The target is RNA 2',3'-cyclic phosphodiesterase: MSGRPLPAGGEGDGEQPVGRLRAFVAVPVPPARALASFLAAAREAMPGFRWVEPQKLHVTLRFLGYLEQTMVARLVTELSRIRAEPFELGVSGLGKFGGSGLARVVWLGVGRGAQPLIELAAQVEDACRLAGLPPSDRQFRAHLTLARARDRRGAQLPELPPVPAVEPWPVREVVLFQSRPGASGANYVPVFSLPLGVAQPRTSQRASTAPAKA

The starting design is a 69-residue minibinder: MSKSAKKALKVARELFPDYEIESIEIKEIDENIPGEDQIYHYLRLRNKDGDILRVFINLNGELVYVKRE

In silico complex, binder last:
């Protein structure tokens, strides 16, 4: 493994173009109680890292950078055509990326469900191509980011306790997120939700829920 | 029809040209966007393949959220 995880949303601090969204496509990861407890303990013990809030856990399928609203709509149109079944996803071992004895990123690998996740990422990449976006310049590698060092050069990562066993969970949706800067790190706002699974629900009158916060 | 509704229809047609607009409603969203009290235009769009998008456009004509049904 190259040891270089794919970027997630919330990177960069340059001037944002007006009317553009910083975006990425991901599968959300529900916060298992044991994983949330691990993150809380890690946050208290290792302040040199920004640990992901459990509600923000996700596996990035494709980082998009800044998109104009018209490109977002074209991408949504192509993403909406994806048909995939739900599958179970399970995490594997803890990893880190960095150099010179420092860690820049702390992550969990994906074991169970890695292959259907790779196939889903390929469908997302194809949707991006059909929408007119350039190809990704890196091969998809399934991982769940837990933390990033606050210093760009990295931080000391003491020996962590083992991540507790986490039961596999179903992947039931793909989400296009906007990443917005926030007081305590990036906020991820859903822009499009694609449910996986049965394409023929009953023809019932379904109320939509409110979108994520702006 | 209100000016904001006419704008929402125009925006939806521009952003999703392959879809027909089946309905538009005004909705107040119970699941809050933090720090804002907002009303949305809530549109149902259908393409020729029968695919349905639910589209949320705010009163300023900005696309906020989309969901496939």
């Amino acid at each position: 493994m190259s040891g270089r995880p794919l970027p997630a949303g919330g990177e960069g601090d340059g001037e944002q173009p007006v009317g553009r969204l910083r975006a990425f496509v991901a599968v959300p990861v529900p916060p298992a109680r044991a994983l949330a407890s691990f993150l809380a303990a890690a946050r208290e013990a290792m302040p040199g890292f920004r640990w992901v809030e459990p509600q923000k856990l996700h596996v990035t399928l494709r980082f998009l950078g800044y998109l104009e609203q018209t490109m977002v709509a074209r991408l949504v149109t192509e993403l909406s055509r994806i048909r995939a079944e739900p599958f179970e996803l399970g995490v594997s071992g803890l990893g880190k990326f960095g150099g010179s004895g420092l860690a820049r990123v702390v992550w969990l690998g994906v074991g169970r469900g890695a292959q259907p996740l790779i196939e889903l990422a390929a469908q997302v990449e194809d949707a991006c191509r059909l929408a007119g976006l350039p190809p990704s310049d890196r091969q998809f590698r399934a991982h769940l980011t837990l933390a990033r060092a606050r210093d760009r050069r990295g931080a000391q990562l003491p020996e962590l306790p083992p991540v507790p066993a986490v039961e596999p969970w179903p992947v039931r949706e793909v989400v296009l997120f906007q990443s917005r800067p926030g007081a305590s790190g990036a906020n991820y706002v859903p822009v499009f939700s694609l449910p996986l699974g049965v394409a023929q629900p009953r023809t019932s009158q379904r109320a939509s829920t409110a979108p994520a916060k702006a | 029809m209100s000016k904001s509704a006419k704008k929402a229809l125009k925006v939806a047609r521009e952003l999703f040209p392959d879809y027909e607009i089946e309905s538009i409603e005004i909705k107040e969203i119970d699941e809050n966007i933090p720090g804002e009290d907002q009303i949305y235009h809530y549109l149902r769009l259908r393409n020729k393949d029968g695919d349905i998008l639910r589209v949320f456009i705010n009163l300023n004509g900005e696309l906020v959220y989309v969901k496939r049904e």

The site combines a target helix, from Gln69 to Ser80, with a strand from Tyr188 to Pro195. Binder residues Leu15 and Phe16 rest against the helix, Tyr65 through Arg68 run along the strand, and Asp51 forms a salt bridge with target Arg83. All structures and shifts in binding described here come from computation, not experiment. Each mutant is built from, and compared with, the best design so far, called the working design.

What does D18E do in a binder loop?

Prediction: Computed binding is essentially unchanged. Asp18 only grazes target Arg81, whereas the longer glutamate forms a salt bridge with it as the pose shifts. The new ion pair brings no clear benefit, and the mutation is not kept.

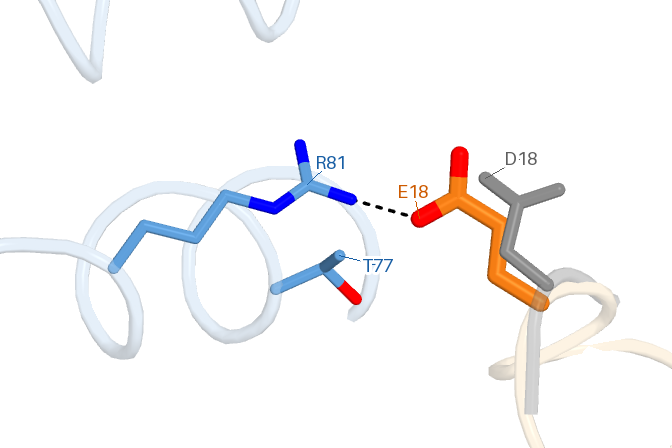
D18E near target Thr77 and Arg81, with the old side chain gray, the new one orange and target residues blue. Dashes in these pictures mark polar contacts in a single prediction; the discussion ignores those that don't recur across predictions.

How do the loop mutations I29M and E31Y fare together?

Prediction: The mutant comes out about level and is set aside. Neither position holds a steady target contact before or after, although the pose moves and binder Ile33 now lies against target Val189.

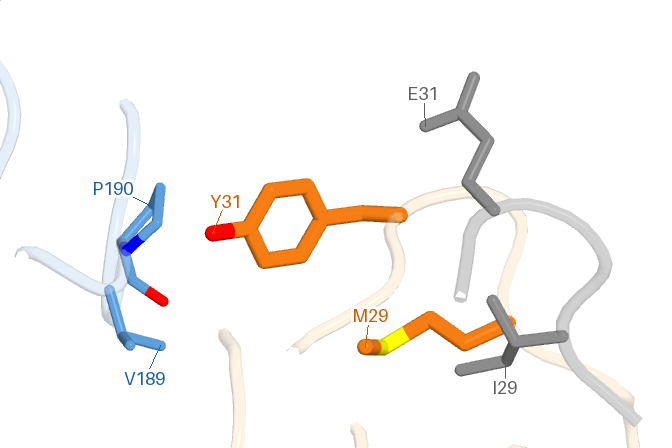
I29M and E31Y with target Val189 and Pro190, the old binder laid onto the new pose.

What follows from combining F56E with E62K?

Prediction: Modelled binding is greatly reduced, and the mutant cannot be placed reliably on the target. Phe56, in the binder's third strand, has no steady target contact, and loop residue Glu62 only brushes target Gln69. Replacing an aromatic ring with a charge may disturb the binder's fold, but the two effects cannot be separated.

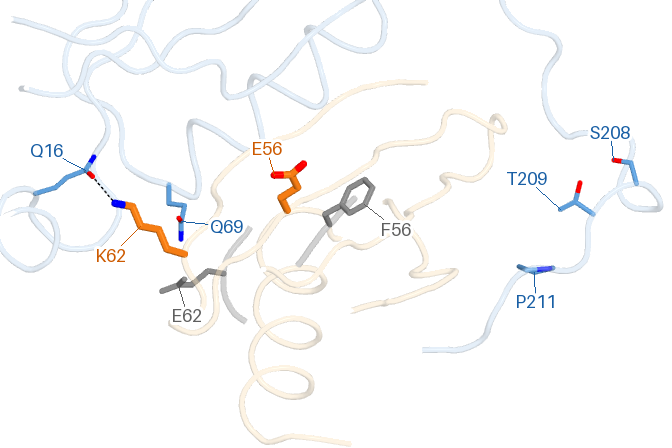
F56E and E62K with target Gln16, Gln69, Ser208, Thr209 and Pro211.

What happens when E28P puts proline into a binder loop?

Prediction: The mutant is predicted to bind more tightly and becomes the working design. Neither Glu28 nor Pro28 steadily touches the target, so direct contacts do not explain the gain. The pose shifts, and proline may help by restricting the loop's shape.

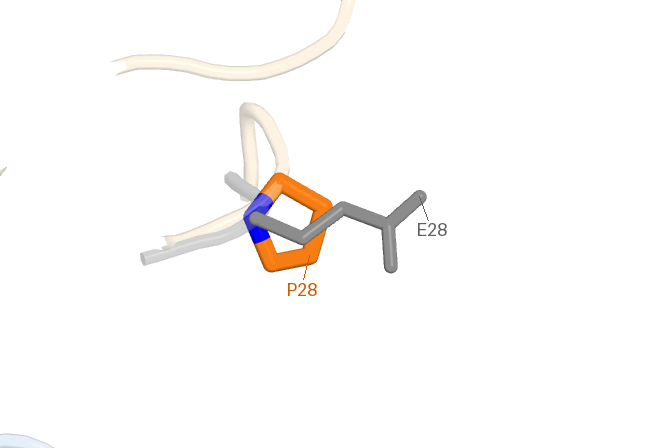
E28P, with no target residue near enough to draw.

How does P34D, another loop mutation, compare?

Prediction: It comes out far behind. Pro34 lightly touches target Val189 and Pro190, while aspartate keeps no steady contact. Binder Tyr19 also loses its hydrogen bond to target Ser80, and binder Glu36 loses the salt bridge it makes to target Arg180 in the working design.

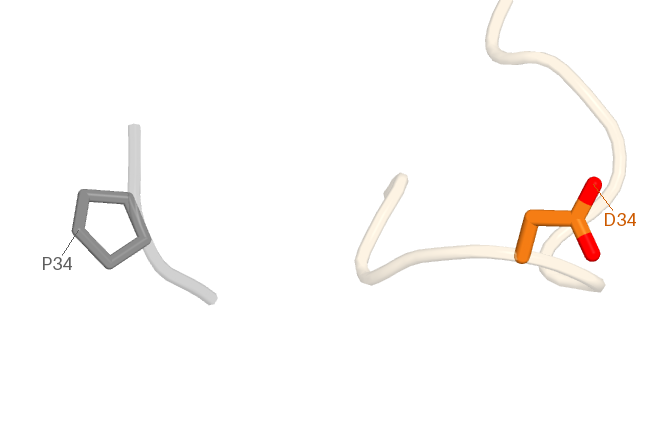
P34D, with the old binder laid onto the new pose and no target residue close enough to show.

What is the effect of L15S in the binder's first helix?

Prediction: Expected affinity is much lower. Leucine packs against target Thr70 and Ala73, but serine only skims Ala73 and Thr77, and the bridge from binder Glu36 to target Arg180 disappears. A small polar side chain probably covers this helix face too poorly.

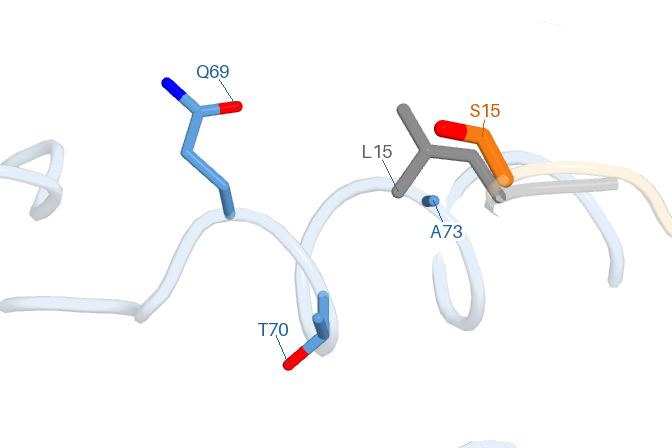
L15S facing target Gln69, Thr70 and Ala73.

What does glycine do in the mutant P34G?

Prediction: Modelled binding is reduced, though less than with aspartate. The light contacts with target Val189 and Pro190 vanish, as does binder Glu36's bridge to target Arg180. Since an uncharged replacement also falls behind, proline's rigidity may be what positions this loop.

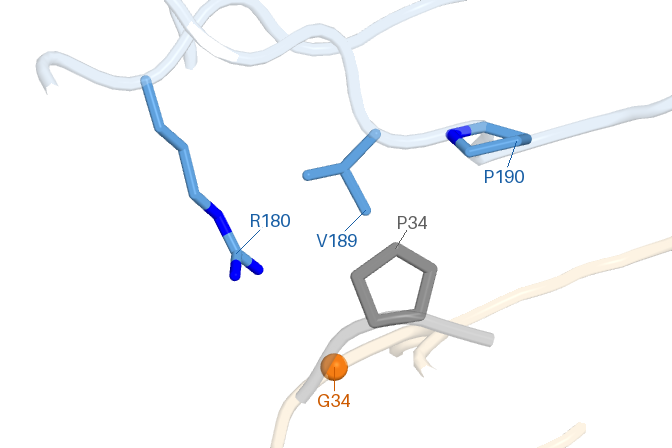
P34G beside target Arg180, Val189 and Pro190.

How does the interface respond to L15K with Y65F?

Prediction: The modelled interface deteriorates sharply, leaving no trustworthy pose. Lysine puts a charge where leucine meets target Thr70 and Ala73, and phenylalanine lacks the hydroxyl of Tyr65, a residue that hydrogen-bonds to target Ser193. Either mutation could contribute.

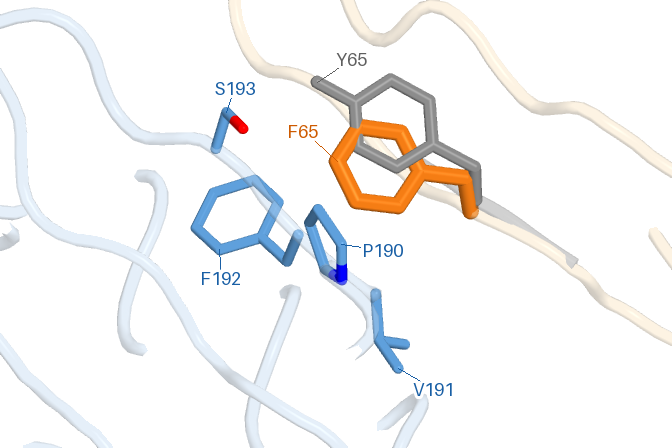
Y65F with target Pro190 through Ser193, the mutant laid onto the earlier design's pose.

What comes of pairing D18E with I39K?

Prediction: Computed affinity is much higher, and both mutations join E28P in the working design. Position 18 trades a faint contact with target Arg81 for one with Thr77, while loop position 39 has no steady contact either way, so the contacts leave the gain unexplained. The earlier neutral D18E result hints at Lys39 or the combination, but it predates Pro28, and I39K is not tested alone.

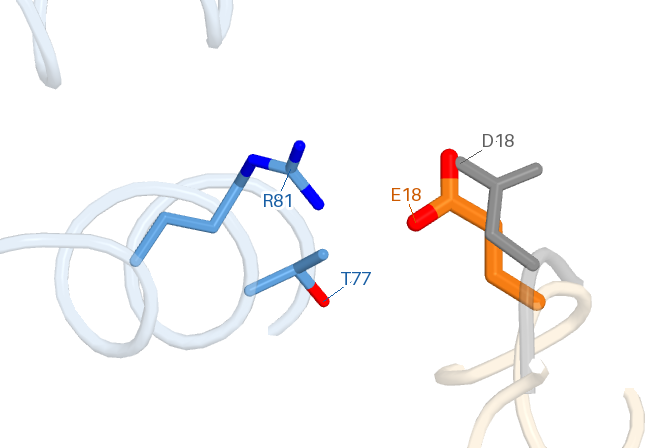
D18E alongside target Thr77 and Arg81.

Where do L53F and E62D leave the design?

Prediction: The mutant is expected to bind more weakly. Leu53, in the third strand, grazes target Ser80 and Phe192, whereas phenylalanine presses against Val76, Thr77 and Ser80. Position 62 keeps its faint contact with target Gln69. The pose shifts, separating binder Phe16, Tyr19 and Ile33 from target Val76, Ser80 and Pro190, respectively. The ring may gain its contacts at its neighbors' expense.

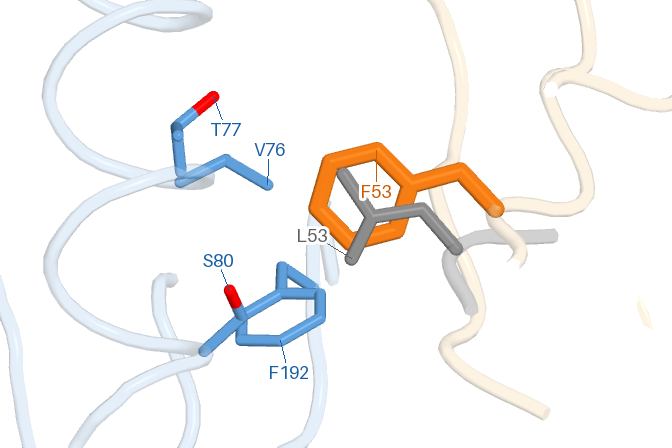
L53F among target Val76, Thr77, Ser80 and Phe192.

What about L53I, which changes branching but not size?

Prediction: Computed binding is greatly reduced. Isoleucine still brushes target Ser80 but no longer Phe192. In the shifted pose, binder Pro34 and Arg68 gain packing, but Ile33, Glu36 and Lys67 lose their respective contacts with target Pro190, Arg180 and Ser193. Side-chain shape seems to matter here even with little direct contact.

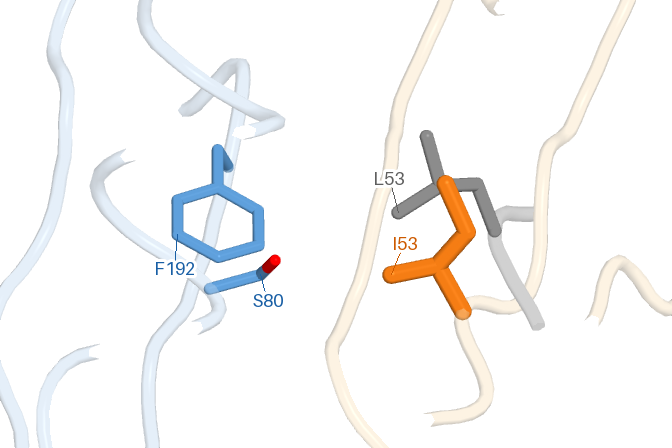
L53I next to target Ser80 and Phe192.

How do P34I and Y65F perform as a pair?

Prediction: They come out far behind. Ile34 gives up proline's light contacts with target Arg180 and Tyr188 through Pro190. Phe65 still lies along target Pro190 through Ser193, but without the hydrogen bond to Ser193. Binder Ile33, Glu36 and Lys67 again lose contacts. The result fits the other Pro34 replacements, so the hydroxyl's share is uncertain.

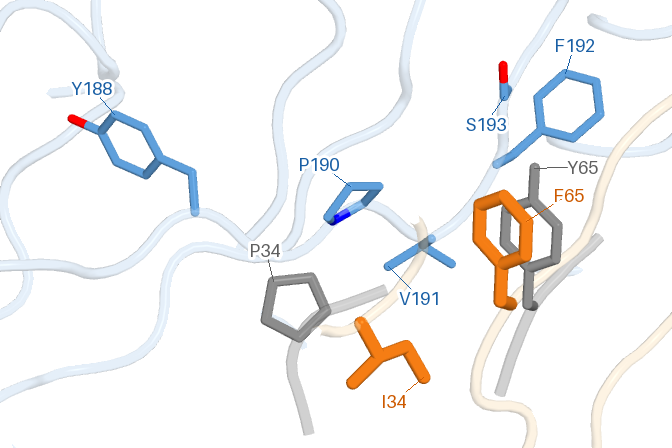
P34I and Y65F with target Tyr188 and Pro190 through Ser193.

What results from L53M together with K67Y?

Prediction: Expected affinity is lower. Met53 packs against target Val76 instead of grazing Ser80 and Phe192. In the fourth strand, Tyr67 only skims target Phe192 and Ser193, where lysine rested against Ser193. Binder Pro34 replaces Ile33 on target Pro190, and the bridge to target Arg180 is lost. These losses may outweigh the new packing.

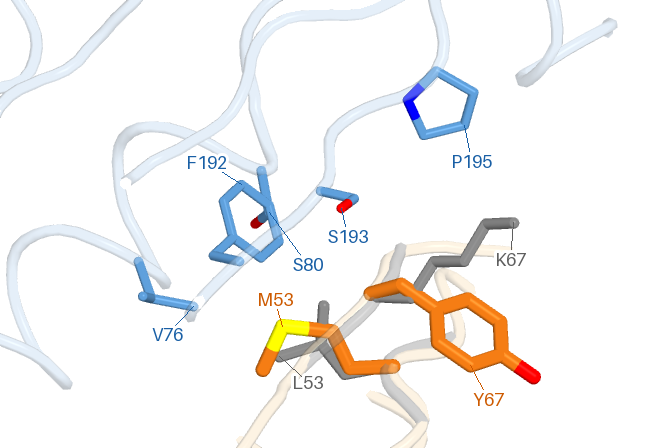
L53M and K67Y with target Val76, Ser80, Phe192, Ser193 and Pro195.

How do the adjacent mutations L15F and F16E affect binding?

Prediction: The modelled interface deteriorates severely, and no dependable pose emerges. Leu15 and Phe16 together cover target Gln69, Thr70, Ala73 and Val76. A carboxylate probably suits the nonpolar Ala73 and Val76 poorly, though the bulkier residue at binder position 15 may also matter.

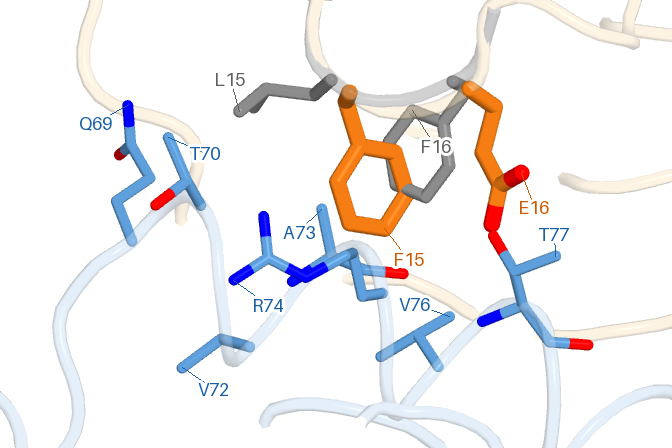
L15F and F16E laid onto the earlier design's pose, with target helix residues including Thr70, Ala73 and Val76.

What changes with L15Y plus E62K?

Prediction: Computed binding is reduced. Tyr15 keeps leucine's packing with target Thr70 and Ala73 but not Gln69, and binder Leu63 also loses its hold on Gln69. Lys62 exchanges a faint Gln69 contact for a place near target Arg180, where like charges may repel.

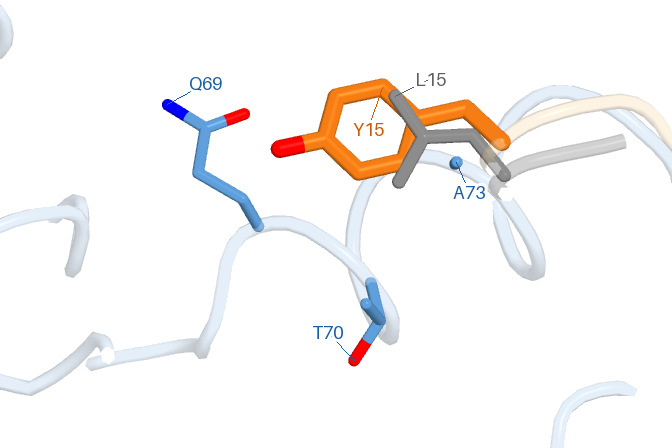
L15Y against target Gln69, Thr70 and Ala73.

What do the loop mutations Y19D and L63N do together?

Prediction: The mutant is expected to bind far more weakly, in a different pose. Asp19 lacks tyrosine's hydrogen bond to target Ser80. Leu63's packing and backbone hydrogen bond with target Gln69 give way to Asn63 lying against target Phe97. Losing both holds on the target helix plausibly lets the binder slip.

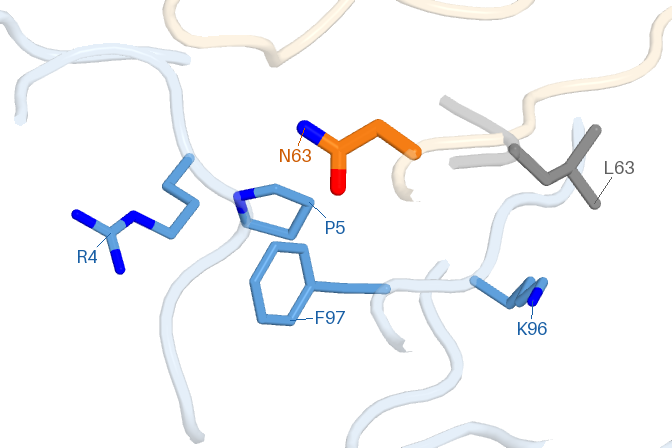
L63N with target Arg4, Pro5, Lys96 and Phe97, the old binder laid onto the new pose.

The best design overall carries D18E, E28P and I39K, and is predicted to bind far more tightly than the start, with a confidently modelled interface: MSKSAKKALKVARELFPEYEIESIEIKPIDENIPGEDQKYHYLRLRNKDGDILRVFINLNGELVYVKRE

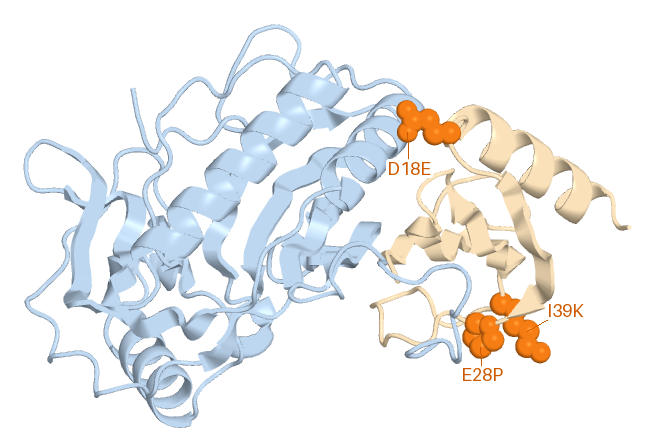
The final complex, with the target pale blue, the binder pale orange and the side chains of D18E, E28P and I39K as orange spheres.

The predictions favor a binder that holds both the target's strand and its helix. Along the strand, binder Val66 and Arg68 supply backbone hydrogen bonds and packing against target Phe192, and nearby Asp51 pairs with target Arg83, though none of these is tested by mutation. Binder Tyr65 adds an aromatic surface and a hydrogen bond to target Ser193. On the helix, the favored binder residues are nonpolar Leu15, Phe16 and Leu63, with Tyr19 reaching target Ser80.

Residues with little direct contact matter too. The predictions prefer leucine at binder position 53, prolines at 28 and 34, Glu18 together with Lys39, and a loop that presents Glu36 to target Arg180. They disfavor serine at binder position 15 and every tested replacement of Pro34 or Leu53. On evidence from paired mutations only, they also discourage charges at binder positions 15, 16, 19 and 56, and lysine at 62.